Substitutions in a minibinder against a DUF302 protein

The target is a DUF302 domain-containing protein from Nitrososphaeria.

Target sequence: MVENLTTNLKEIGFGVLGILDFQKIFQSKGLVFDRQYKLLEVCNPIAAKTILDSNPELGLMLPCTIAVYSDEGHTVISLAKPSSILSITSDDSFKQLGLEIETKLIQSIDKIK

Starting binder sequence: NPLFEDGGFFTVNIGRGPPYEEDEPPTIAELRAYEAFLESLLADGDLDPDDRRRLERLLAKVRFMIRKLSQ

Predicted complex (target, then binder):
Amino acid sequence: MVENLTTNLKEIGFGVLGILDFQKIFQSKGLVFDRQYKLLEVCNPIAAKTILDSNPELGLMLPCTIAVYSDEGHTVISLAKPSSILSITSDDSFKQLGLEIETKLIQSIDKIK
Amino acid sequence: NPLFEDGGFFTVNIGRGPPYEEDEPPTIAELRAYEAFLESLLADGDLDPDDRRRLERLLAKVRFMIRKLSQ
């Protein structure tokens, strides 16, 4: 699942910068957590540069995150939508870019079926 | 931690859906719970350095969101 998603994201210019494997983290602390849960950090460097050139404070909202987790025998892929996250800042100048990024991310996720 | 047992931690994520589907941003209360969760993980000195770095980035992001929603 994650390997295929990583390949699809690469096709649209997104790299996976890192993965937090929460199942491993909880188990390393002696906590019972039987669900697979991975949080992927994904970034398109061109989009990131565009955002940072215009408003450096938005660097704190980068990179985007995608959750890949198991739920009752199904794999769920959940996207923190860039458009919703950017709305928190009250800065509308990147709303269109956020929607374009979001559309590409959703298309890459939908291909995995 | 009840956040990840009841899915509360993961309800902060904005769901997968078509571009026209509306999602609400997380509330300050949800972000505060997420902040506390991340802080508890980071309090452990035995974390893999890569995991620590990624959790720190995530914590900084959550704190920024709290600051913006509080203005």
């Amino acid at each position: 699942m994650v390997e295929n998603l990583t390949t699809n994201l690469k096709e649209i210019g997104f790299g996976v910068l890192g993965i937090l494997d929460f199942q491993k983290i909880f188990q390393s602390k002696g906590l019972v957590f039987d669900r697979q849960y991975k949080l992927l950090e994904v970034c398109n460097p061109i989009a990131a540069k565009t955002i940072l050139d215009s408003n450096p404070e938005l660097g704190l909202m980068l990179p985007c995150t995608i959750a890949v987790y198991s739920d009752e025998g199904h794999t769920v892929i959940s996207l923190a939508k860039p458009s919703s996250i950017l709305s928190i800042t009250s800065d509308d100048s990147f709303k269109q870019l956020g929607l374009e990024i979001e559309t590409k991310l959703i298309q890459s996720i939908d291909k995995i079926k | 931690n009840p956040l990840f047992e009841d899915g509360g931690f993961f309800t902060v994520n904005i769901g997968r859906g078509p571009p026209y589907e509306e999602d609400e941003p997380p509330t300050i209360a949800e972000l505060r719970a997420y902040e506390a969760f991340l802080e508890s993980l980071l309090a452990d000195g035995d974390l893999d350095p890569d995991d620590r770095r990624r959790l720190e980035r995530l914590l900084a992001k959550v704190r920024f969101m709290i600051r913006k929603l509080s203005q």

All structures and binding outcomes here are computed predictions, not experimental measurements.

The first variant carries Y34Q, in the binder's first helix, and is predicted to bind about as well as the starting design, which remains the parent. The tyrosine only grazes target L39 and the glutamine makes no lasting contact, so the ring probably contributes little.

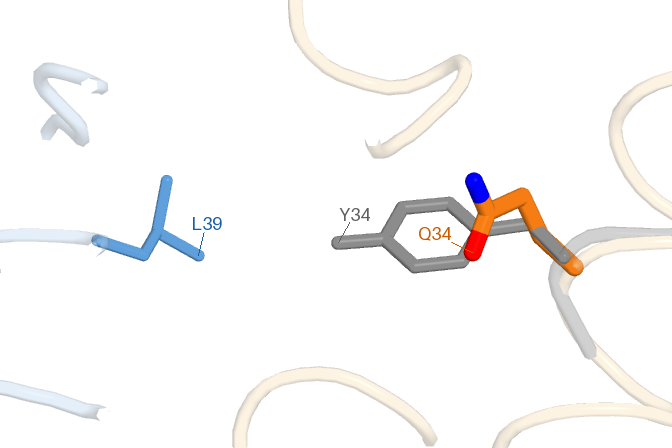
Y34Q beside target L39, with the old side chain in gray, the new one in orange and target residues in blue. These views use one predicted model apiece and draw its polar contacts as dashes; the text goes by what most predictions agree on, which may be fewer bonds.

Combining I14Q, D44W, D51I and R67W gives what is expected to be a weaker binder, and the set is dropped. The tryptophans remove the salt bridges from binder D44 to target K29 and from binder R67 to target E57. W44, in a loop, lies against target I25, F26, K29 and L31, while W67, in the second helix, finds no partner. Binder Q14 gains a backbone hydrogen bond with target T75, and I51 keeps the aspartate's neighbors. The lost charge pairs may outweigh the gains, but no substitution is tested alone.

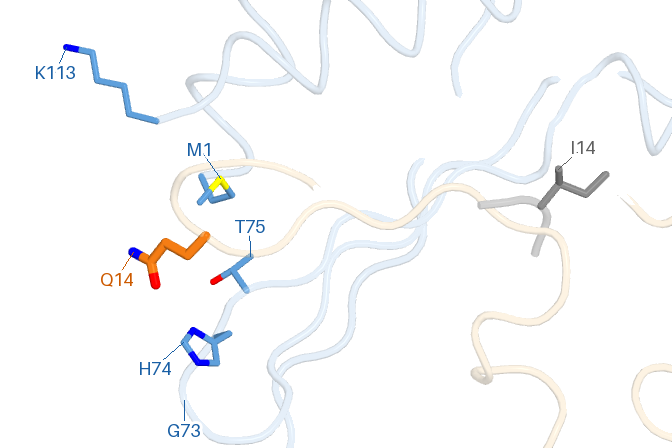
I14Q near target M1, H74, T75 and K113, with the old binder laid onto the new pose.

With E5F, P19K, E22S and R32A, the design is predicted to bind more tightly and becomes the parent. In the binder's second strand, K19 forms a salt bridge with target D110, which proline could not do, and S22 gains a backbone hydrogen bond to target K81. Positions 5 and 32 make no persistent contact before or after.

The binder also shifts: its G8 pairs with the backbone of target K81, its F9 meets target L79, and its L3 reaches target F22, while its F4 leaves target F26 and F33. Better strand pairing and the new charge pair are plausible causes, though the credit belongs to the whole set.

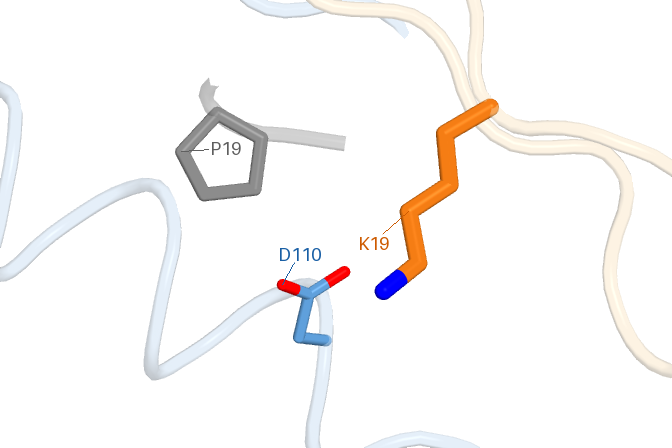
P19K and target D110, with the old binder laid onto the new pose.

E24G, in the loop after the second strand, leaves predicted binding about unchanged and is not kept. The glutamate has no regular partner, and the glycine adds a backbone hydrogen bond to target S84. Glycine's extra flexibility may offset that gain.

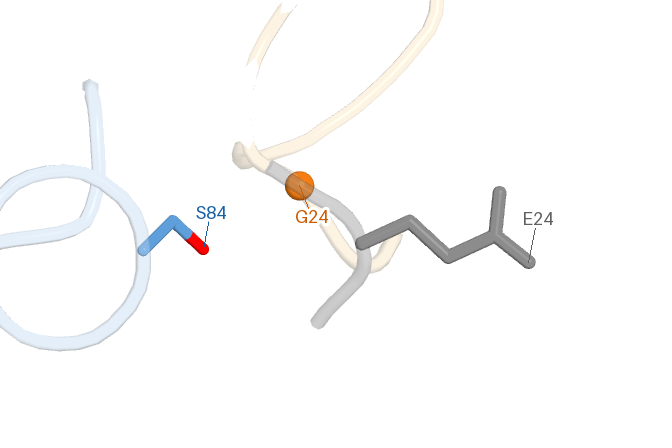
E24G beside target S84.

The calculation is indifferent to R16E, so the parent stays. The binder's loop arginine rests against target H74 and hydrogen bonds to it, whereas the glutamate does neither. That contact appears dispensable.

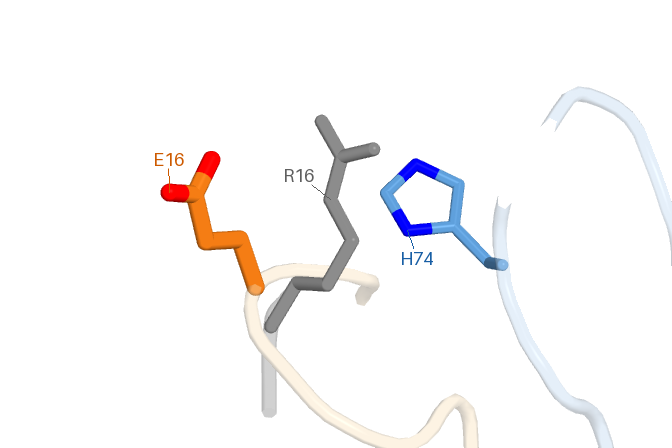
R16E beside target H74.

The variant with F9Y, I14M, D51A and L55Y is strongly disfavored by the calculation. Binder Y9 and M14 keep the old contacts and add target S78 and K113, respectively. In the second helix, A51 gives up a salt bridge with target K24 and contact with I25, while Y55 puts a larger, more polar side chain against target L20 and F22 and extends to I25. Binder L41 also loses its backbone hydrogen bond to target K29. The helix substitutions look the likelier culprits, although the four cannot be separated.

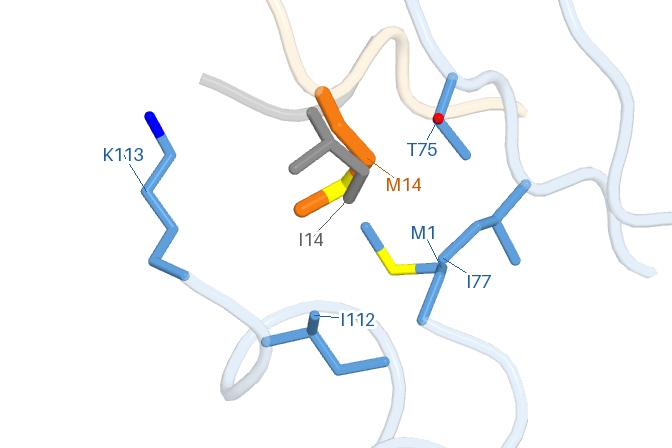
I14M among target M1, T75, I77, I112 and K113.

P2I, F9R, I14G and M65L together yield a design predicted to bind more weakly. In the parent, the loop residue I14 nestles among target M1, T75, I77 and I112 and pairs with the backbone of T75. Glycine loses all of this. Binder R9 only skims the target strand, and the backbone bonds from binder G8 and F10 to target K81 and L79 disappear. New contacts from I2 to target F26 and from L65 to target I85 apparently cannot make up for the loosened strand.

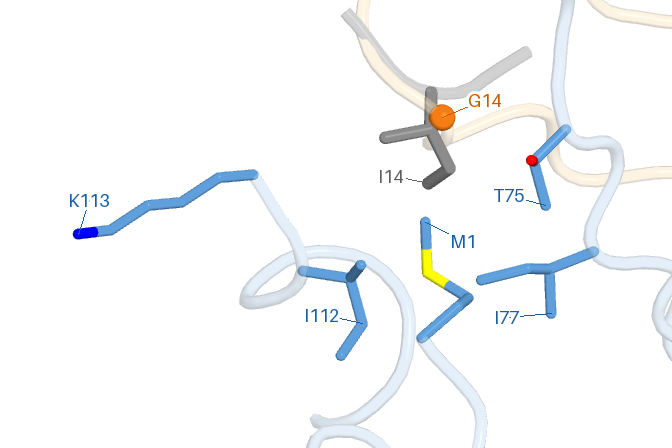
I14G among target M1, T75, I77, I112 and K113.

F9W, in the first strand, comes out level with the parent in the calculation and is not adopted. Phenylalanine covers target L79 and A80, and tryptophan holds only A80. A larger ring seems to offer no advantage here.

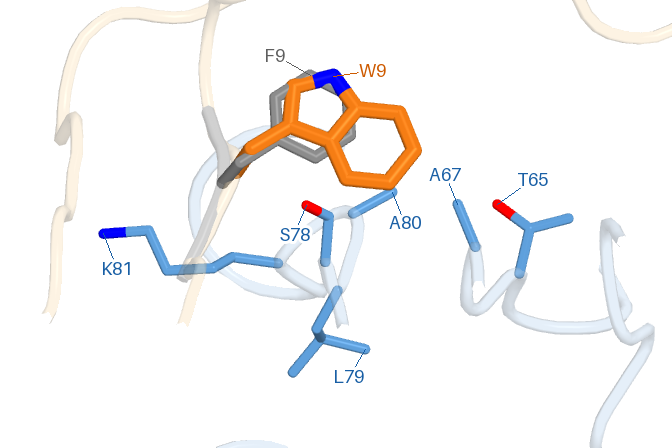
F9W near target S78, L79, A80 and K81.

A variant combining F9N, T11Q, D23L and K68V is expected to be a much weaker binder. N9 loses the ring's contacts with target L79 and A80, although Q11 preserves a hydrogen bond to target S78. L23 forfeits a salt bridge with target K81 and a backbone hydrogen bond to S84, and V68 still touches target I88 but cannot pair with E57. The binder shifts and its G8 lets go of the target backbone. Removing charge pairs and hydrophobic contact at once probably explains the size of the drop.

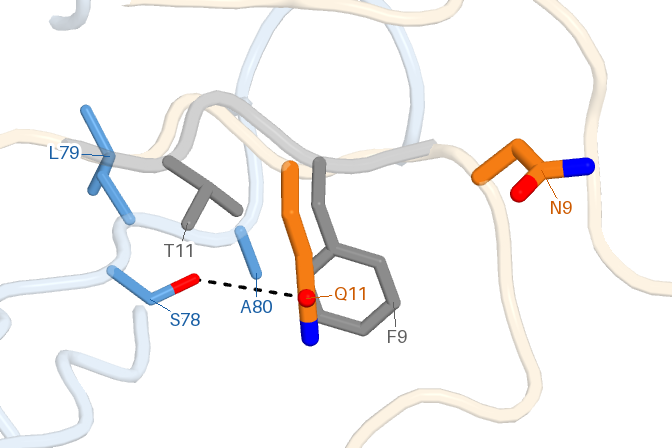
T11Q and F9N near target S78, L79 and A80, with the old binder laid onto the new pose.

E30N, in the first helix, is favored by the calculation and is carried forward as the new parent. Neither side chain engages the target, so local contacts do not explain the result. The differences lie elsewhere: binder L3 gains target F26 and binder F4 gains target L39 and A67, while binder F9 withdraws from target L79 and A80. A better-seated N-terminal loop may be the benefit, but how position 30 would cause it is unclear.

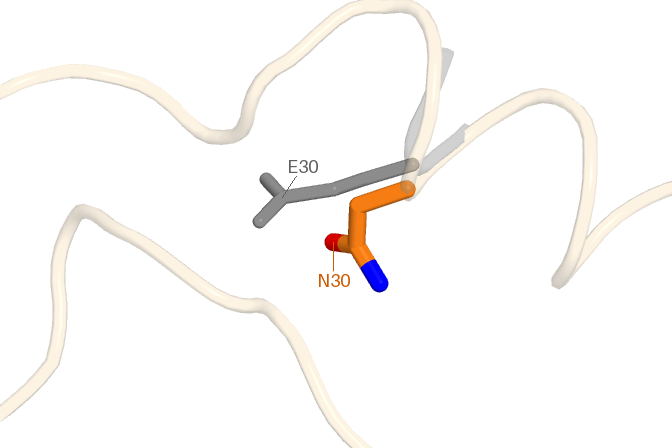
E30N, with no target residue close enough to be drawn.

With M65V, in the second helix, the design is predicted to bind far more weakly. Methionine spans target M61, I85 and I88, and valine keeps M61 and I88 but misses I85. Valine is short, branches close to the backbone and is less comfortable in a helix, so both reach and helix stability may suffer. Elsewhere, binder L3 loses target F26 and its backbone bond to Y37, and binder F4 loses target L79.

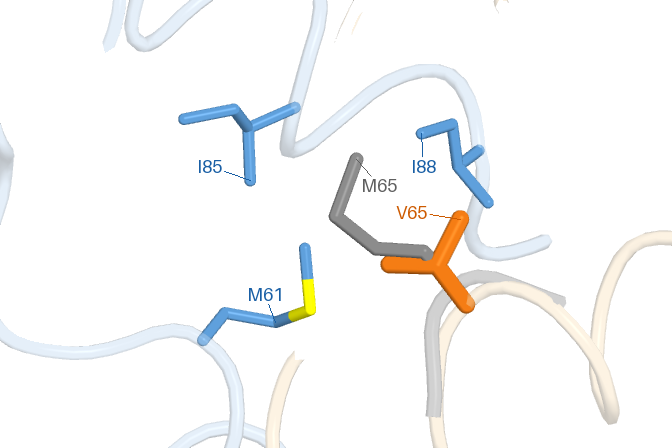
M65V against target M61, I85 and I88.

The calculation disfavors P18A, in the second strand. Neither residue has a stable contact with the target, so the effect is presumably indirect, perhaps through proline's restraint of the backbone. Contacts rearrange at a distance: binder F4 trades target S78 and L79 for Y37, and binder L3 loses its backbone bond to that tyrosine.

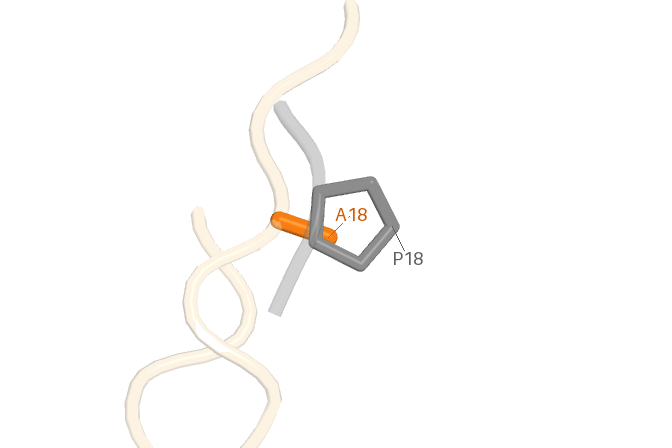
P18A, with no target residue close enough to be drawn.

Making L3I, E21K, F37Y and L58V together produces what is expected to be a far weaker binder. E21K replaces a salt bridge to target K81 with a like charge. Binder F37 lies against target F22 and F26, and its tyrosine replacement keeps only F26. Binder I3 exchanges target Y37 for F22, position 58 stays marginal, and binder F4 loses target L39, A67 and S78. Charge repulsion and a hydroxyl at an aromatic patch are both reasonable suspects.

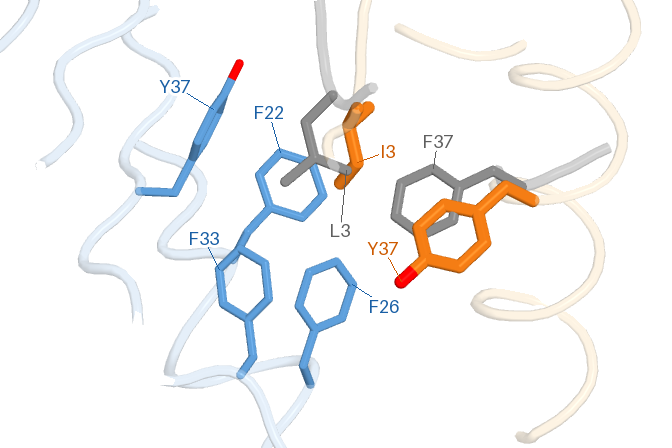
Binder substitutions L3I and F37Y near target F22, F26, F33 and Y37.

F64Y, in the second helix, makes no real difference to predicted binding, and the parent stands. Both rings contact target E57, L60 and M61. Tyrosine loses target T89 and hydrogen bonds to E57, while binder R67 loses its salt bridge to that glutamate, so one polar interaction may simply replace another.

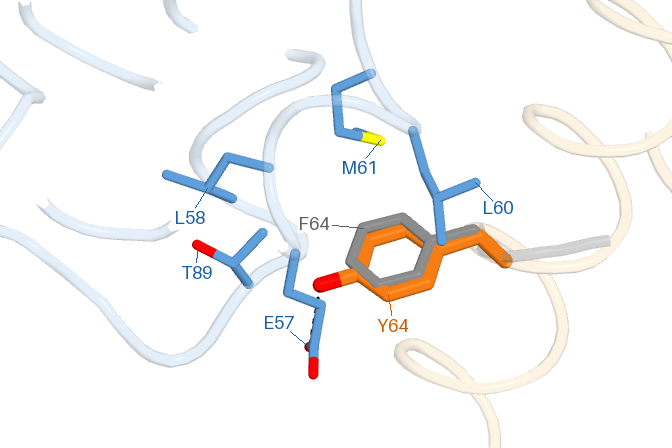
F64Y among target E57, L60, M61 and T89.

A60V, in the same helix, is neither favored nor disfavored by the calculation and is left behind. Valine makes fuller contact with target L60 than alanine does. However, binder R57, K61 and M65 lose touch with target P63, L60 and I85, respectively, which may cancel the gain.

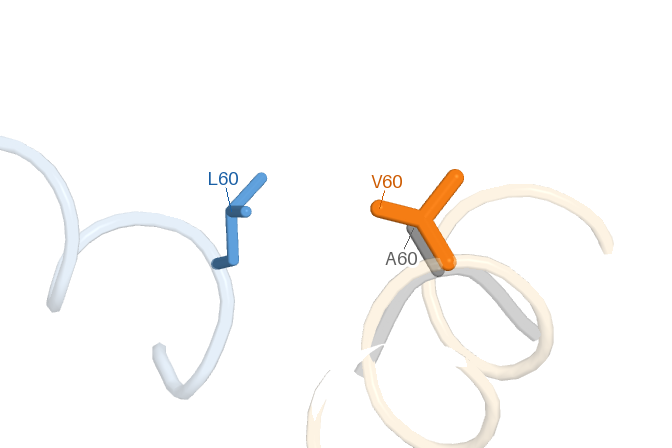
A60V beside target L60.

On its own, L3I is predicted to bind about as tightly as the parent and is not retained. Isoleucine preserves the leucine's contacts with target F26 and Y37, including the backbone bond, and adds F22. The large loss in the earlier variant containing L3I therefore probably comes from E21K, F37Y, L58V or the combination.

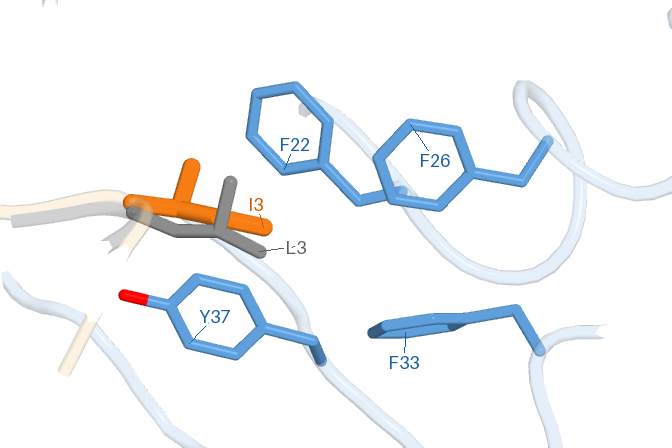
L3I near target F22, F26, F33 and Y37.

F64L is expected to be a comparable binder, so the parent is again unchanged. Leucine still meets target E57, L60 and M61, and target T89 passes to binder K68. Taken with F64Y, this suggests that a sizeable, mostly hydrophobic side chain is enough here, aromatic or not.

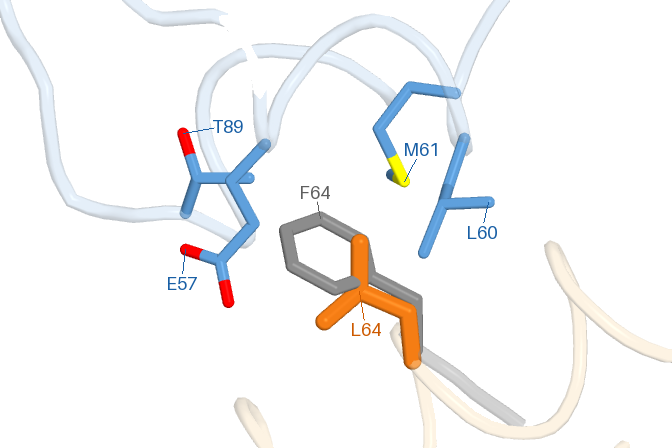
F64L among target E57, L60, M61 and T89.

The variant carrying F4Y, F9R, S22K and K61A is predicted to bind more weakly. Binder F4 sits among target L39, A67, S78, L79 and A80, but tyrosine leaves for target Y69, possibly because its hydroxyl suits that largely nonpolar site poorly. K22 loses the backbone bond to target K81. A61 gives up the lysine's hydrogen bond to the backbone of target P63 and most of its contact with L60 and M61. R9 gains hydrogen bonds to target S78, apparently too little to offset the combined losses.

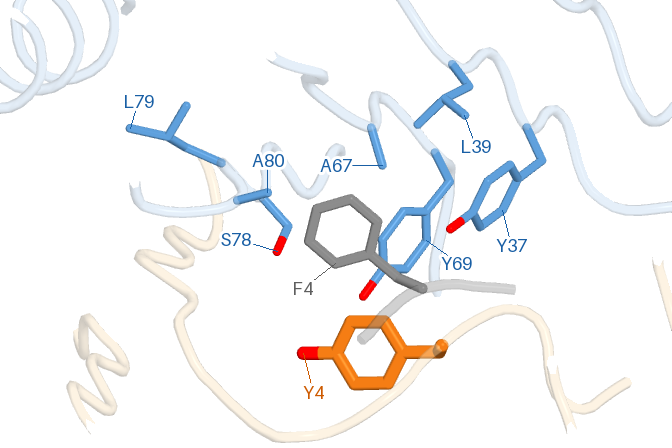
F4Y near target L39, A67, Y69, S78, L79 and A80.

The best design overall is the parent produced by E30N, which also carries E5F, P19K, E22S and R32A. It is predicted to bind far more tightly than the starting design, and its interface is modelled with confidence.

Final binder sequence: NPLFFDGGFFTVNIGRGPKYESDEPPTIANLAAYEAFLESLLADGDLDPDDRRRLERLLAKVRFMIRKLSQ

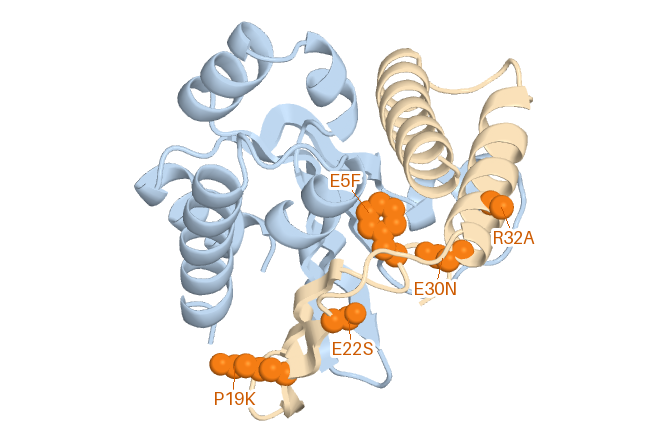
The final complex, with the target in pale blue, the binder in pale orange and side chains that differ from the start as orange spheres.

Against this target, the predictions favor a binder that pairs a strand with the target's and covers the hydrophobic patches nearby. Binder G8, F10, V12 and I14 make backbone bonds with target K81, L79, I77 and T75, and I14 adds a hydrophobic anchor. In the binder's N-terminal loop, leucine or isoleucine suits position 3, F4 fills the site around target L39 and A67, and F5 rests on target A80 and I85.

On the helices, the favored design uses binder F37, L41 and L55 to surround target F22. Position 65 prefers methionine to valine against target M61, I85 and I88, while position 64 accepts phenylalanine, tyrosine or leucine. Complementary charges complete the interface: binder K19 with target D110, E21 and D23 with target K81, D44 with target K29, R57 with target E41, and R67 and K68 with target E57.

The clearest substitutions to avoid are M65V and P18A, each disfavored alone. With less certainty about individual causes, the predictions also disfavor sets that remove or reverse those charge pairs, strip the side chain from binder position 14, or put tyrosine at 4, 37 or 55. They favor keeping binder P18 and N30, even though neither has a lasting contact with the target.